# Designing a minibinder for an IS200/IS605 transposase

The target is an IS200/IS605 family transposase, or possibly one domain of it, from a Gemmatimonadota bacterium.

Target sequence: MAAHSFVWIRVHCIWTTYRRQPWLDTDWRHQLYRCLSGIARRKGALLLCAGGVQDHIHLYLSLPPDRSIASLVNALKANSCRWIHATFPRRRLSAWQTGYAAFSVSKRSEQRLMSYILNQEAHHRREELQREMERFLDRHGLRPGASPGVLAASPRA

Starting binder: MKVVVQGDDSVTAENKAALIQDAMDAPEAIADGDPEIEEALRQLQAKKEAIQNGEIINHIEIHT

Folding the sequences together gives this model.
């Protein structure tokens, strides 16, 4: 009876590339987000915002009352993978990892969530550098306590 | 509050733990004294630690 219900169902979804391979490049993510938005709409859902880094994606979705998140995630992954391969022949080995995380979203957390999703690249860059510096310091017995994001570790090269 | 984390045997323990940590870091997991969110966070942390200690966990579902 979905057509006769008034529902507000919001979900934050996260999933990764296959084996966290870093193929989700910034130069075409916007095209992917448009593709995902179209798939969601054809399934009766709405993609309210999207963000990500090279190895995972965050989606904020509005669900219809008669569709499970599992079903929607499967459709989004399968159809977007097909679209990637058709649109970018050099990316035919790009694939999503099985699995996802999903959360119900309250109205009070919506704005913070959208900001968090839209700033994913900056957020994970800071965390990656901090973790690399912590591993370096640990290996050399130099852990002086908190050095919160001020010390930059070199990228793994 | 409802949280689902889904994986399978092809996902490494490290990647499962990272996915759970991403869930716990998200803004909707800010408890601000809410006991339902605090309980959900406690359960997620316990599952993350179990995975890091070698347990095979492929599905987590929390309803509070």
């Amino acid at each position: 009876m979905a057509a006769h219900s008034f529902v507000w169902i919001r979900v934050h979804c996260i999933w990764t590339t296959y084996r966290r391979q870093p193929w989700l490049d910034t130069d075409w993510r916007h095209q992917l987000y448009r593709c995902l938005s179209g798939i969601a709409r054809r399934k009766g859902a709405l993609l309210l915002c999207a963000g990500g880094v090279q190895d995972h994606i965050h989606l904020y979705l509005s669900l219809p009352p008669d569709r499970s998140i599992a079903s929607l995630v499967n459709a989004l992954k399968a159809n977007s993978c097909r679209w990637i391969h058709a649109t970018f022949p050099r990316r035919r080995l790009s694939a999503w990892q099985t699995g996802y995380a999903a959360f119900s979203v309250s109205k009070r957390s919506e704005q913070r969530l959208m900001s968090y999703i839209l700033n994913q690249e900056a957020h994970h860059r800071r965390e990656e550098l901090q973790r690399e510096m912590e591993r370096f310091l640990d290996r050399h017995g130099l852990r002086p306590g908190a050095s919160p994001g001020v010390l930059a570790a070199s990228p793994r090269a | 509050m409802k949280v689902v984390v889904q994986g399978d045997d092809s996902v490494t323990a490290e990647n499962k733990a990272a996915l759970i940590q991403d869930a716990m870091d998200a803004p909707e997991a800010i408890a601000d004294g809410d006991p339902e969110i605090e309980e959900a966070l406690r359960q997620l942390q316990a599952k993350k630690e179990a995975i890091q200690n070698g347990e095979i966990i492929n599905h987590i579902e929390i309803h509070t």

All structures and binding effects here are predicted by computation, and none has been measured.

## The helix end and the following loop

Binder Glu28 hydrogen-bonds to target His12 and lies against both it and Phe103. Is the E28D candidate predicted to bind more poorly than the starting design, our first reference? Yes, more poorly. It cannot be placed reliably, but the shorter aspartate may fall short of His12.

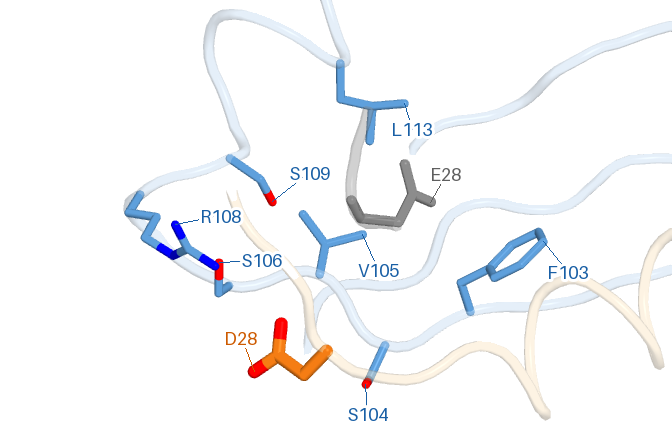
E28D overlaid on the earlier pose near target Phe103 and Ser104, with the old side chain gray, the new one orange and target residues blue. In every panel, a dashed line is a polar contact in that particular model; the text counts only contacts that most of the models share.

Binder Met1 grazes target Phe103 and Ser104, while binder Asp32 grazes target Arg112. Is a candidate with M1Q and D32F modelled as worse at binding? Yes, worse. Its pose is uncertain. Losing a negative charge near the arginine could contribute, but the mutations cannot be separated.

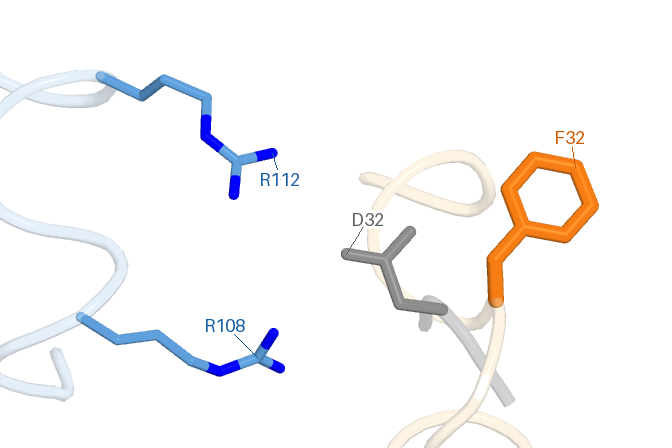
D32F overlaid on the earlier pose, with target Arg108 and Arg112.

## The first strand and the start of the helix

Binder Val5 brushes target Tyr100 and Ala101, and binder Ala18 brushes target Arg20. What is the predicted consequence of V5I with A18G? Binding is essentially unaltered, and the reference stays. With no trustworthy pose, little can be said about why.

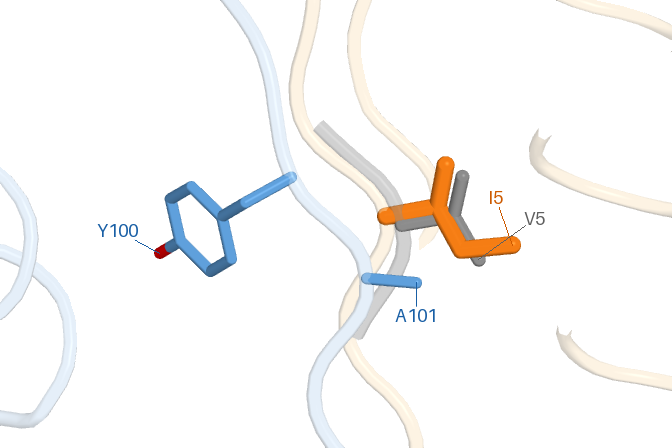
V5I beside target Tyr100 and Ala101.

Binder Val4 rests on target Tyr100 and pairs its backbone with Ala102, while binder Asn15 lies against target Arg20. How would binding shift with V4I and N15D? It is predicted to strengthen, and this candidate becomes the reference. Ile4 keeps the valine's contacts, and Asp15 only skims target Arg19 and Gln97. An acid may suit this arginine-bearing loop, though the contacts offer no clear explanation.

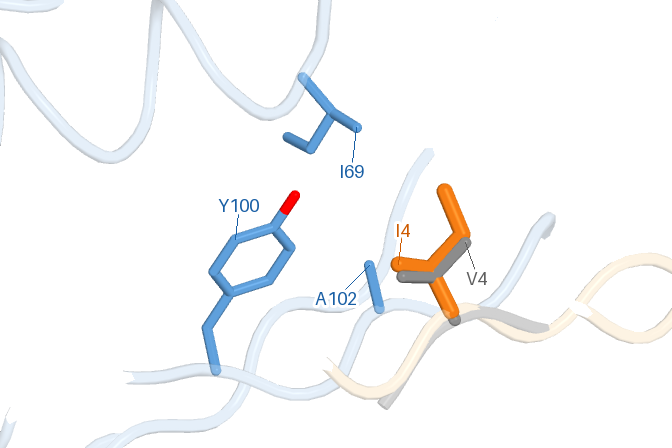
V4I among target Ile69, Tyr100 and Ala102.

## The loops and the helix between them

Binder Val11 now sits against target Thr98, and Asp32 still grazes target Arg112. Is there any benefit from V11I with D32E? Yes, a predicted benefit, so both are carried forward. Ile11 stays against Thr98, while the longer Glu32 forms a salt bridge with Arg112. That bridge is a plausible contributor, but neither mutation is tested alone.

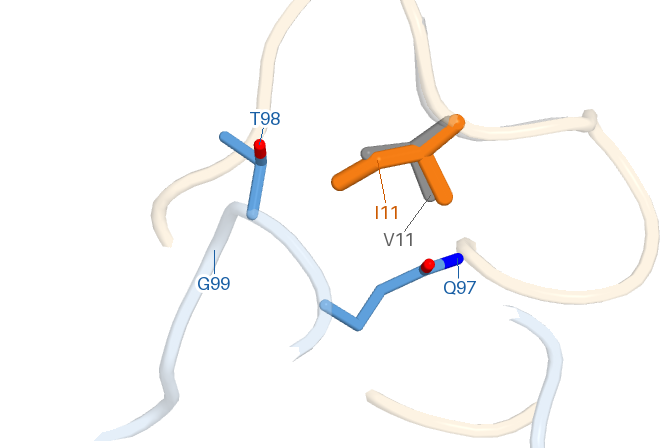
V11I beside target Gln97, Thr98 and Gly99, with the old binder overlaid on the new pose.

Binder Asp8 lightly touches target Thr98, and binder Asp25 sits near the like-charged target Glu127. Is the candidate with D8F and D25E expected to be a poorer binder? Yes, far poorer, and no dependable pose emerges. A bulky ring may fit the loop badly, and glutamate retains the potentially repulsive charge, but the cause is unresolved.

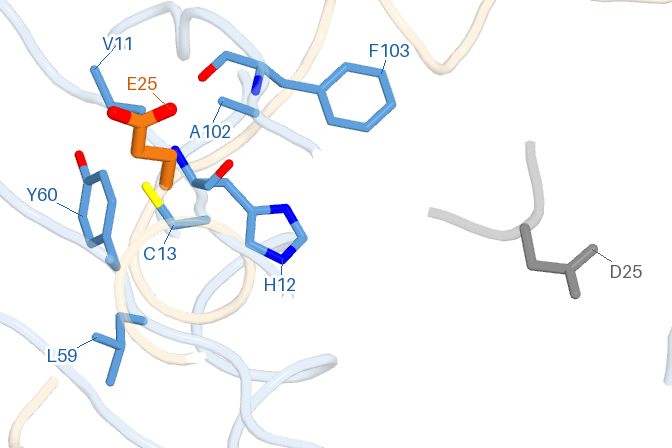
D25E overlaid on the earlier pose near target His12, Ala102 and Phe103.

Binder Pro27, in the helix, contacts target Arg112, Leu113 and Tyr116. Is P27L predicted to be worse at binding? No, it is far better, and becomes the reference. Leu27 lies against target Phe103. Elsewhere, binder Asp15 gains a salt bridge with target Arg19, binder Leu19 meets target Ile14, and Asp25 leaves the vicinity of Glu127, while binder Ile11 and Ala23 lose packing. Leucine offers a greasy surface to the aromatic ring and restores the backbone NH that proline lacks, which probably lets the helix settle differently.

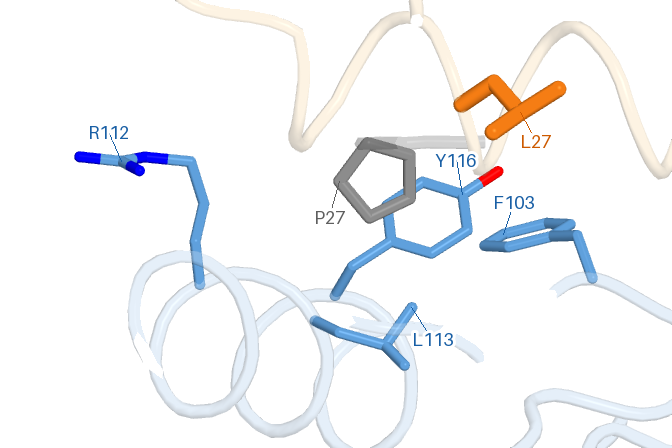
P27L with target Phe103, Arg112, Leu113 and Tyr116.

## The strand edge and the loop contacts

Binder Ile4 rests on target Tyr100, and binder Glu32 is salt-bridged to target Arg112. What do I4Y and E32Q together mean for predicted binding? It is about unchanged, so the reference stands. Tyr4 keeps the backbone bond to target Ala102 but loses the Tyr100 contact, and Gln32 touches Arg112 without a bridge. New packing by binder Val5 and Ile11 may compensate.

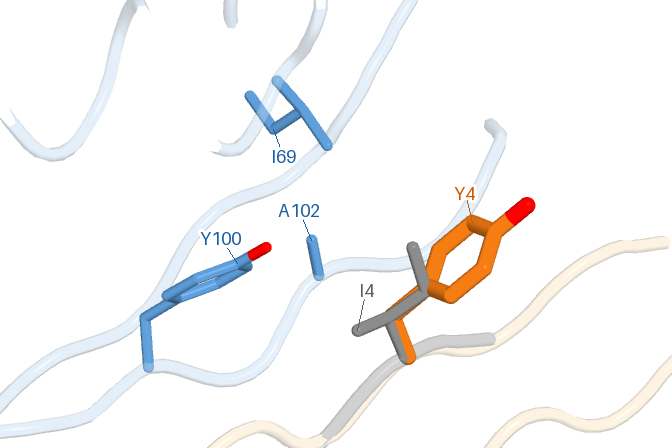
I4Y among target Ile69, Tyr100 and Ala102.

In the reference, binder Asp8 hydrogen-bonds to target Thr98 and Glu32 pairs with target Arg112. How would binding respond to D8I with E32I? It would probably not shift, and neither is kept. Ile8 merely skims target Gly99, and Ile32 leans on Arg112. Binder Gln6 and Gly7 gain hydrogen bonds to target Tyr100 and Thr98, perhaps offsetting the losses. Again the Arg112 bridge looks dispensable.

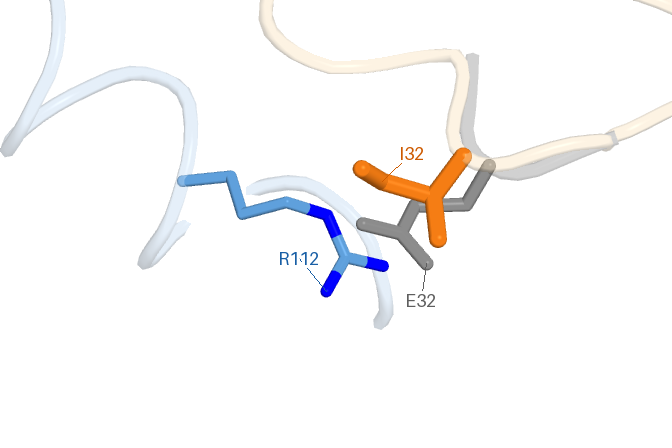
E32I beside target Arg112.

Binder Gly7 makes only glancing contact with target Gly99. Does G7H bring any benefit? No benefit and no harm are predicted, so glycine stays. His7 finds no steady partner, and binder Ser10 loses its hydrogen bond to target Thr98 at no evident cost.

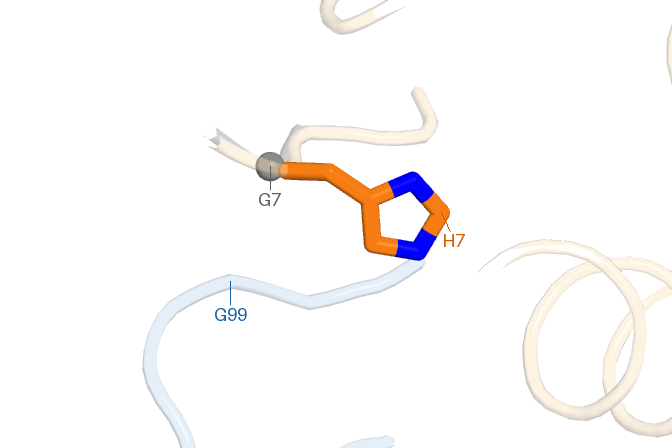
G7H near target Gly99.

## The helix face

Binder Leu27 lies on target Phe103, and binder Ala29 on target Tyr116. Is the candidate with L27E and A29V modelled as a poorer binder? Yes, much poorer, with no reliable pose. A charge against the phenyl ring would likely be costly, and β-branched valine suits a helix less well than alanine. Either could be responsible.

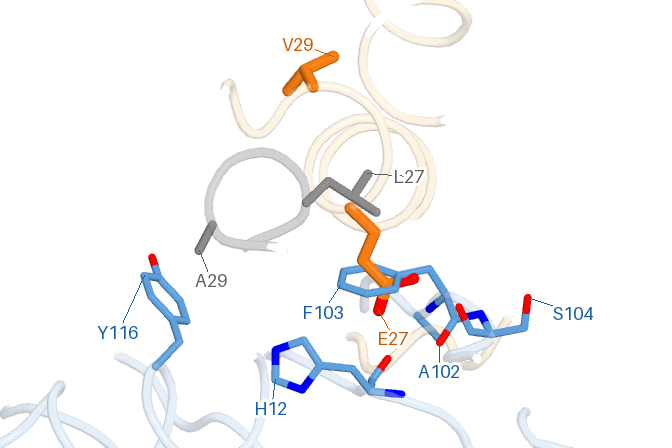
L27E and A29V overlaid on the earlier pose, with target His12, Phe103 and Tyr116.

Binder Asp22 contacts target Ile14 and His56 and bridges to Arg20, while Leu27 covers target Phe103. Are D22T and L27M together expected to make binding worse? No, it is comparable, and the reference holds. Thr22 keeps the packing but loses the bridge, and binder Glu14 pairs with Arg20 instead. Met27 still covers Phe103, suggesting that another flexible hydrophobic side chain can serve.

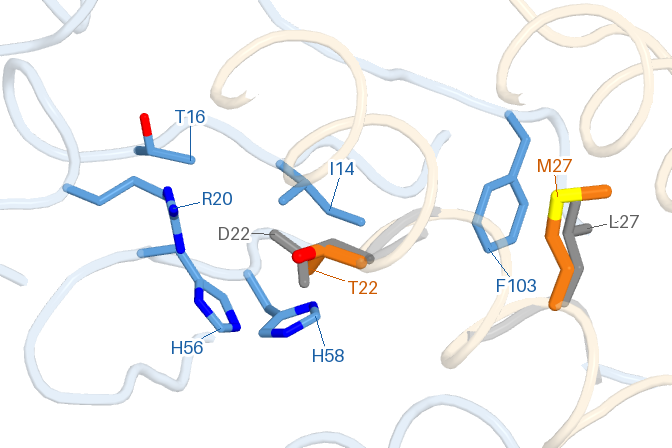
D22T and L27M with target Ile14, Arg20, His56 and Phe103.

## Along the paired strand

Binder Ile4 meets target Tyr100 and Ala102, and Glu32 meets target Arg112. What is the computed effect of restoring the starting residues with I4V and E32D? Binding is about the same, and the reference is retained. All these contacts survive, including the salt bridge, so the extra length of glutamate appears unnecessary in this background.

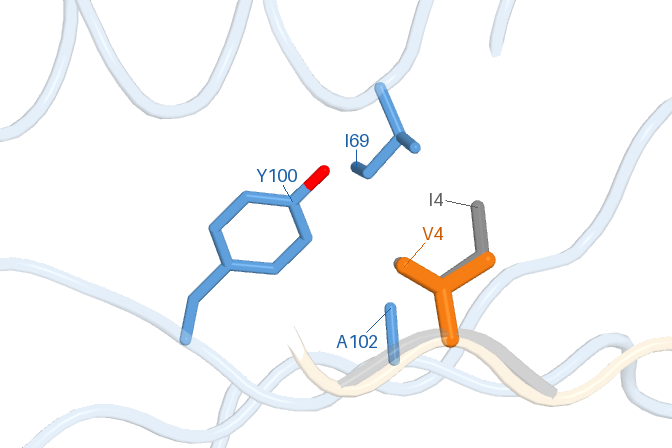
I4V with target Ile69, Tyr100 and Ala102.

Binder Lys2 hydrogen-bonds through its backbone to target Ser104, whereas binder Ala13 has no steady contact. How would binding move with K2R and A13P? It is expected to stay put, and neither is adopted. Arg2 keeps the bonds, and Pro13 remains off the interface. Proline is probably tolerated because it falls at the helix's beginning.

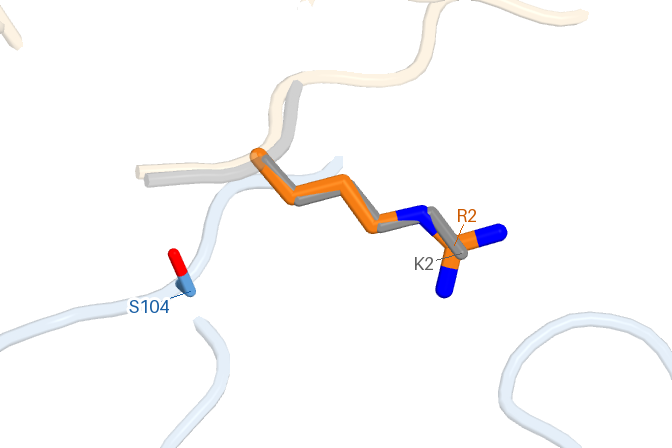
K2R beside target Ser104.

Binder Val3 sits against target Phe103. Is anything gained from V3T? The prediction shows neither gain nor loss, so valine stays. Threonine keeps the contact, presumably because it has much the same branched, strand-friendly shape.

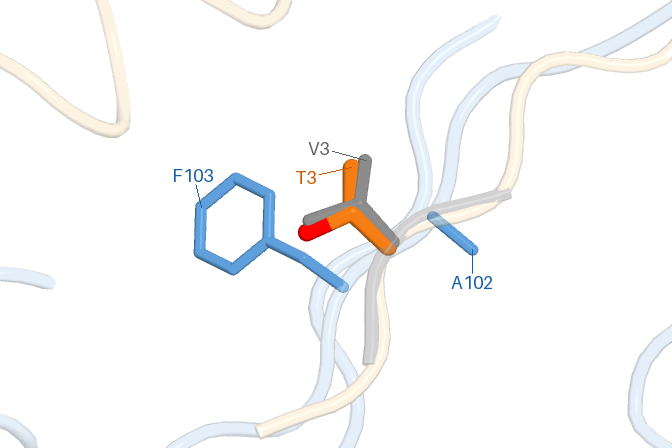
V3T next to target Ala102 and Phe103.

Binder Ile4 contacts target Tyr100 and pairs with Ala102. Is the candidate with I4V alone predicted to be a poorer binder? No, it is equivalent, and the reference is unchanged. Valine preserves both interactions. This hints that N15D drove the earlier joint gain, although the background has since changed.

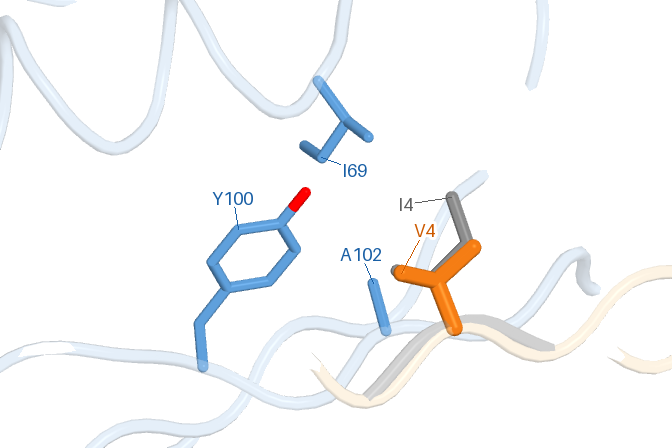
The single mutation I4V among target Ile69, Tyr100 and Ala102.

## The middle of the helix and the strand tip

Binder Leu19 nestles among target Ile14, Tyr100 and Ala101, and binder Ala23 skims target Ile14, Ala101 and Phe103. Is L19V with A23K computed to be worse at binding? Yes, far worse. Val19 only grazes target Thr16 and Ala101. Lys23 presses against Ile14 and Ala101 through Phe103 and hydrogen-bonds to the target's His12 backbone, while binder Asp15, Ala18 and Asp22 lose contacts. Shrinking a hydrophobic anchor and wedging a charge into a greasy patch may both unseat the helix, despite the lysine's new contacts.

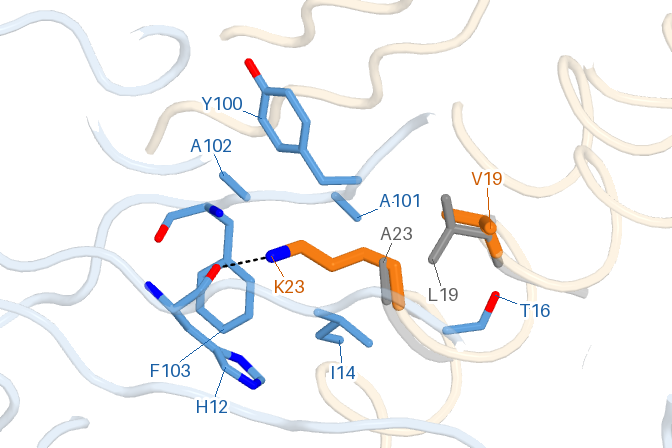
L19V and A23K with target His12, Ile14, Tyr100, Ala101 and Phe103.

Binder Lys2 bonds to target Ser104, and binder Ala18 both touches target Arg20 and hydrogen-bonds to it. What follows from K2L with A18G? Predicted binding is unaltered, and the reference stays. Leu2 and Gly18 keep their hydrogen bonds, as expected for bonds made by the backbone, though Gly18 loses the packing.

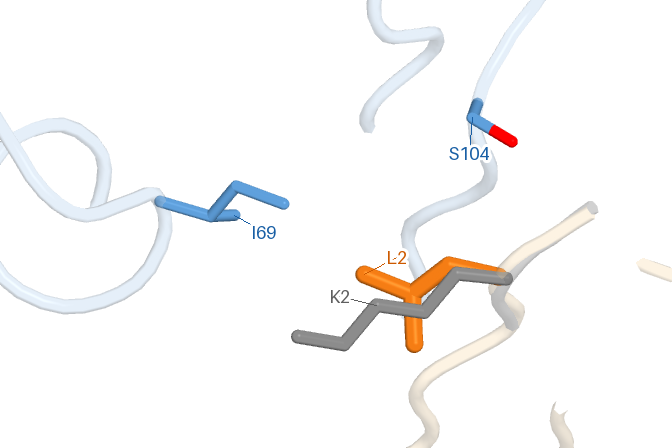
K2L near target Ile69 and Ser104.

## The whole interface

The best design is the P27L candidate, which also carries V4I, V11I, N15D and D32E. It is predicted to bind far better than the starting design, with a confidently modelled interface.

Final binder: MKVIVQGDDSITAEDKAALIQDAMDALEAIAEGDPEIEEALRQLQAKKEAIQNGEIINHIEIHT

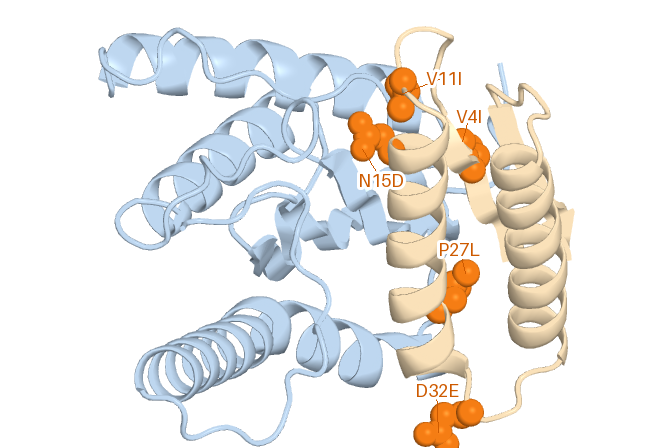
The final complex, with the target pale blue, the binder pale orange and side chains that differ from the start as orange spheres.

The predictions favor a binder strand whose positions 2, 4 and 6 pair with target Ser104, Ala102 and Tyr100. The side chains tried at 2, 3 and 4 matter little, probably because the backbone does the work.

They also favor a hydrophobic helix face. Leucine at binder position 27, against target Phe103, is the one isolated large gain, and methionine appears acceptable. Leu19 covers target Ile14, Tyr100 and Ala101 with a small Ala23 nearby, while binder Ala26, Ala29 and Ile30 extend the face toward target Tyr116 and Leu113. Acids at binder positions 15, 22 and 32 complement target Arg19, Arg20 and Arg112, although each bridge can be lost without a clear predicted penalty.

The predictions argue against proline at 27 and, in the starting design, against shortening Glu28. They also disfavor L27E with A29V, L19V with A23K, D8F with D25E and, less strongly, M1Q with D32F, without showing which member of each pair is responsible.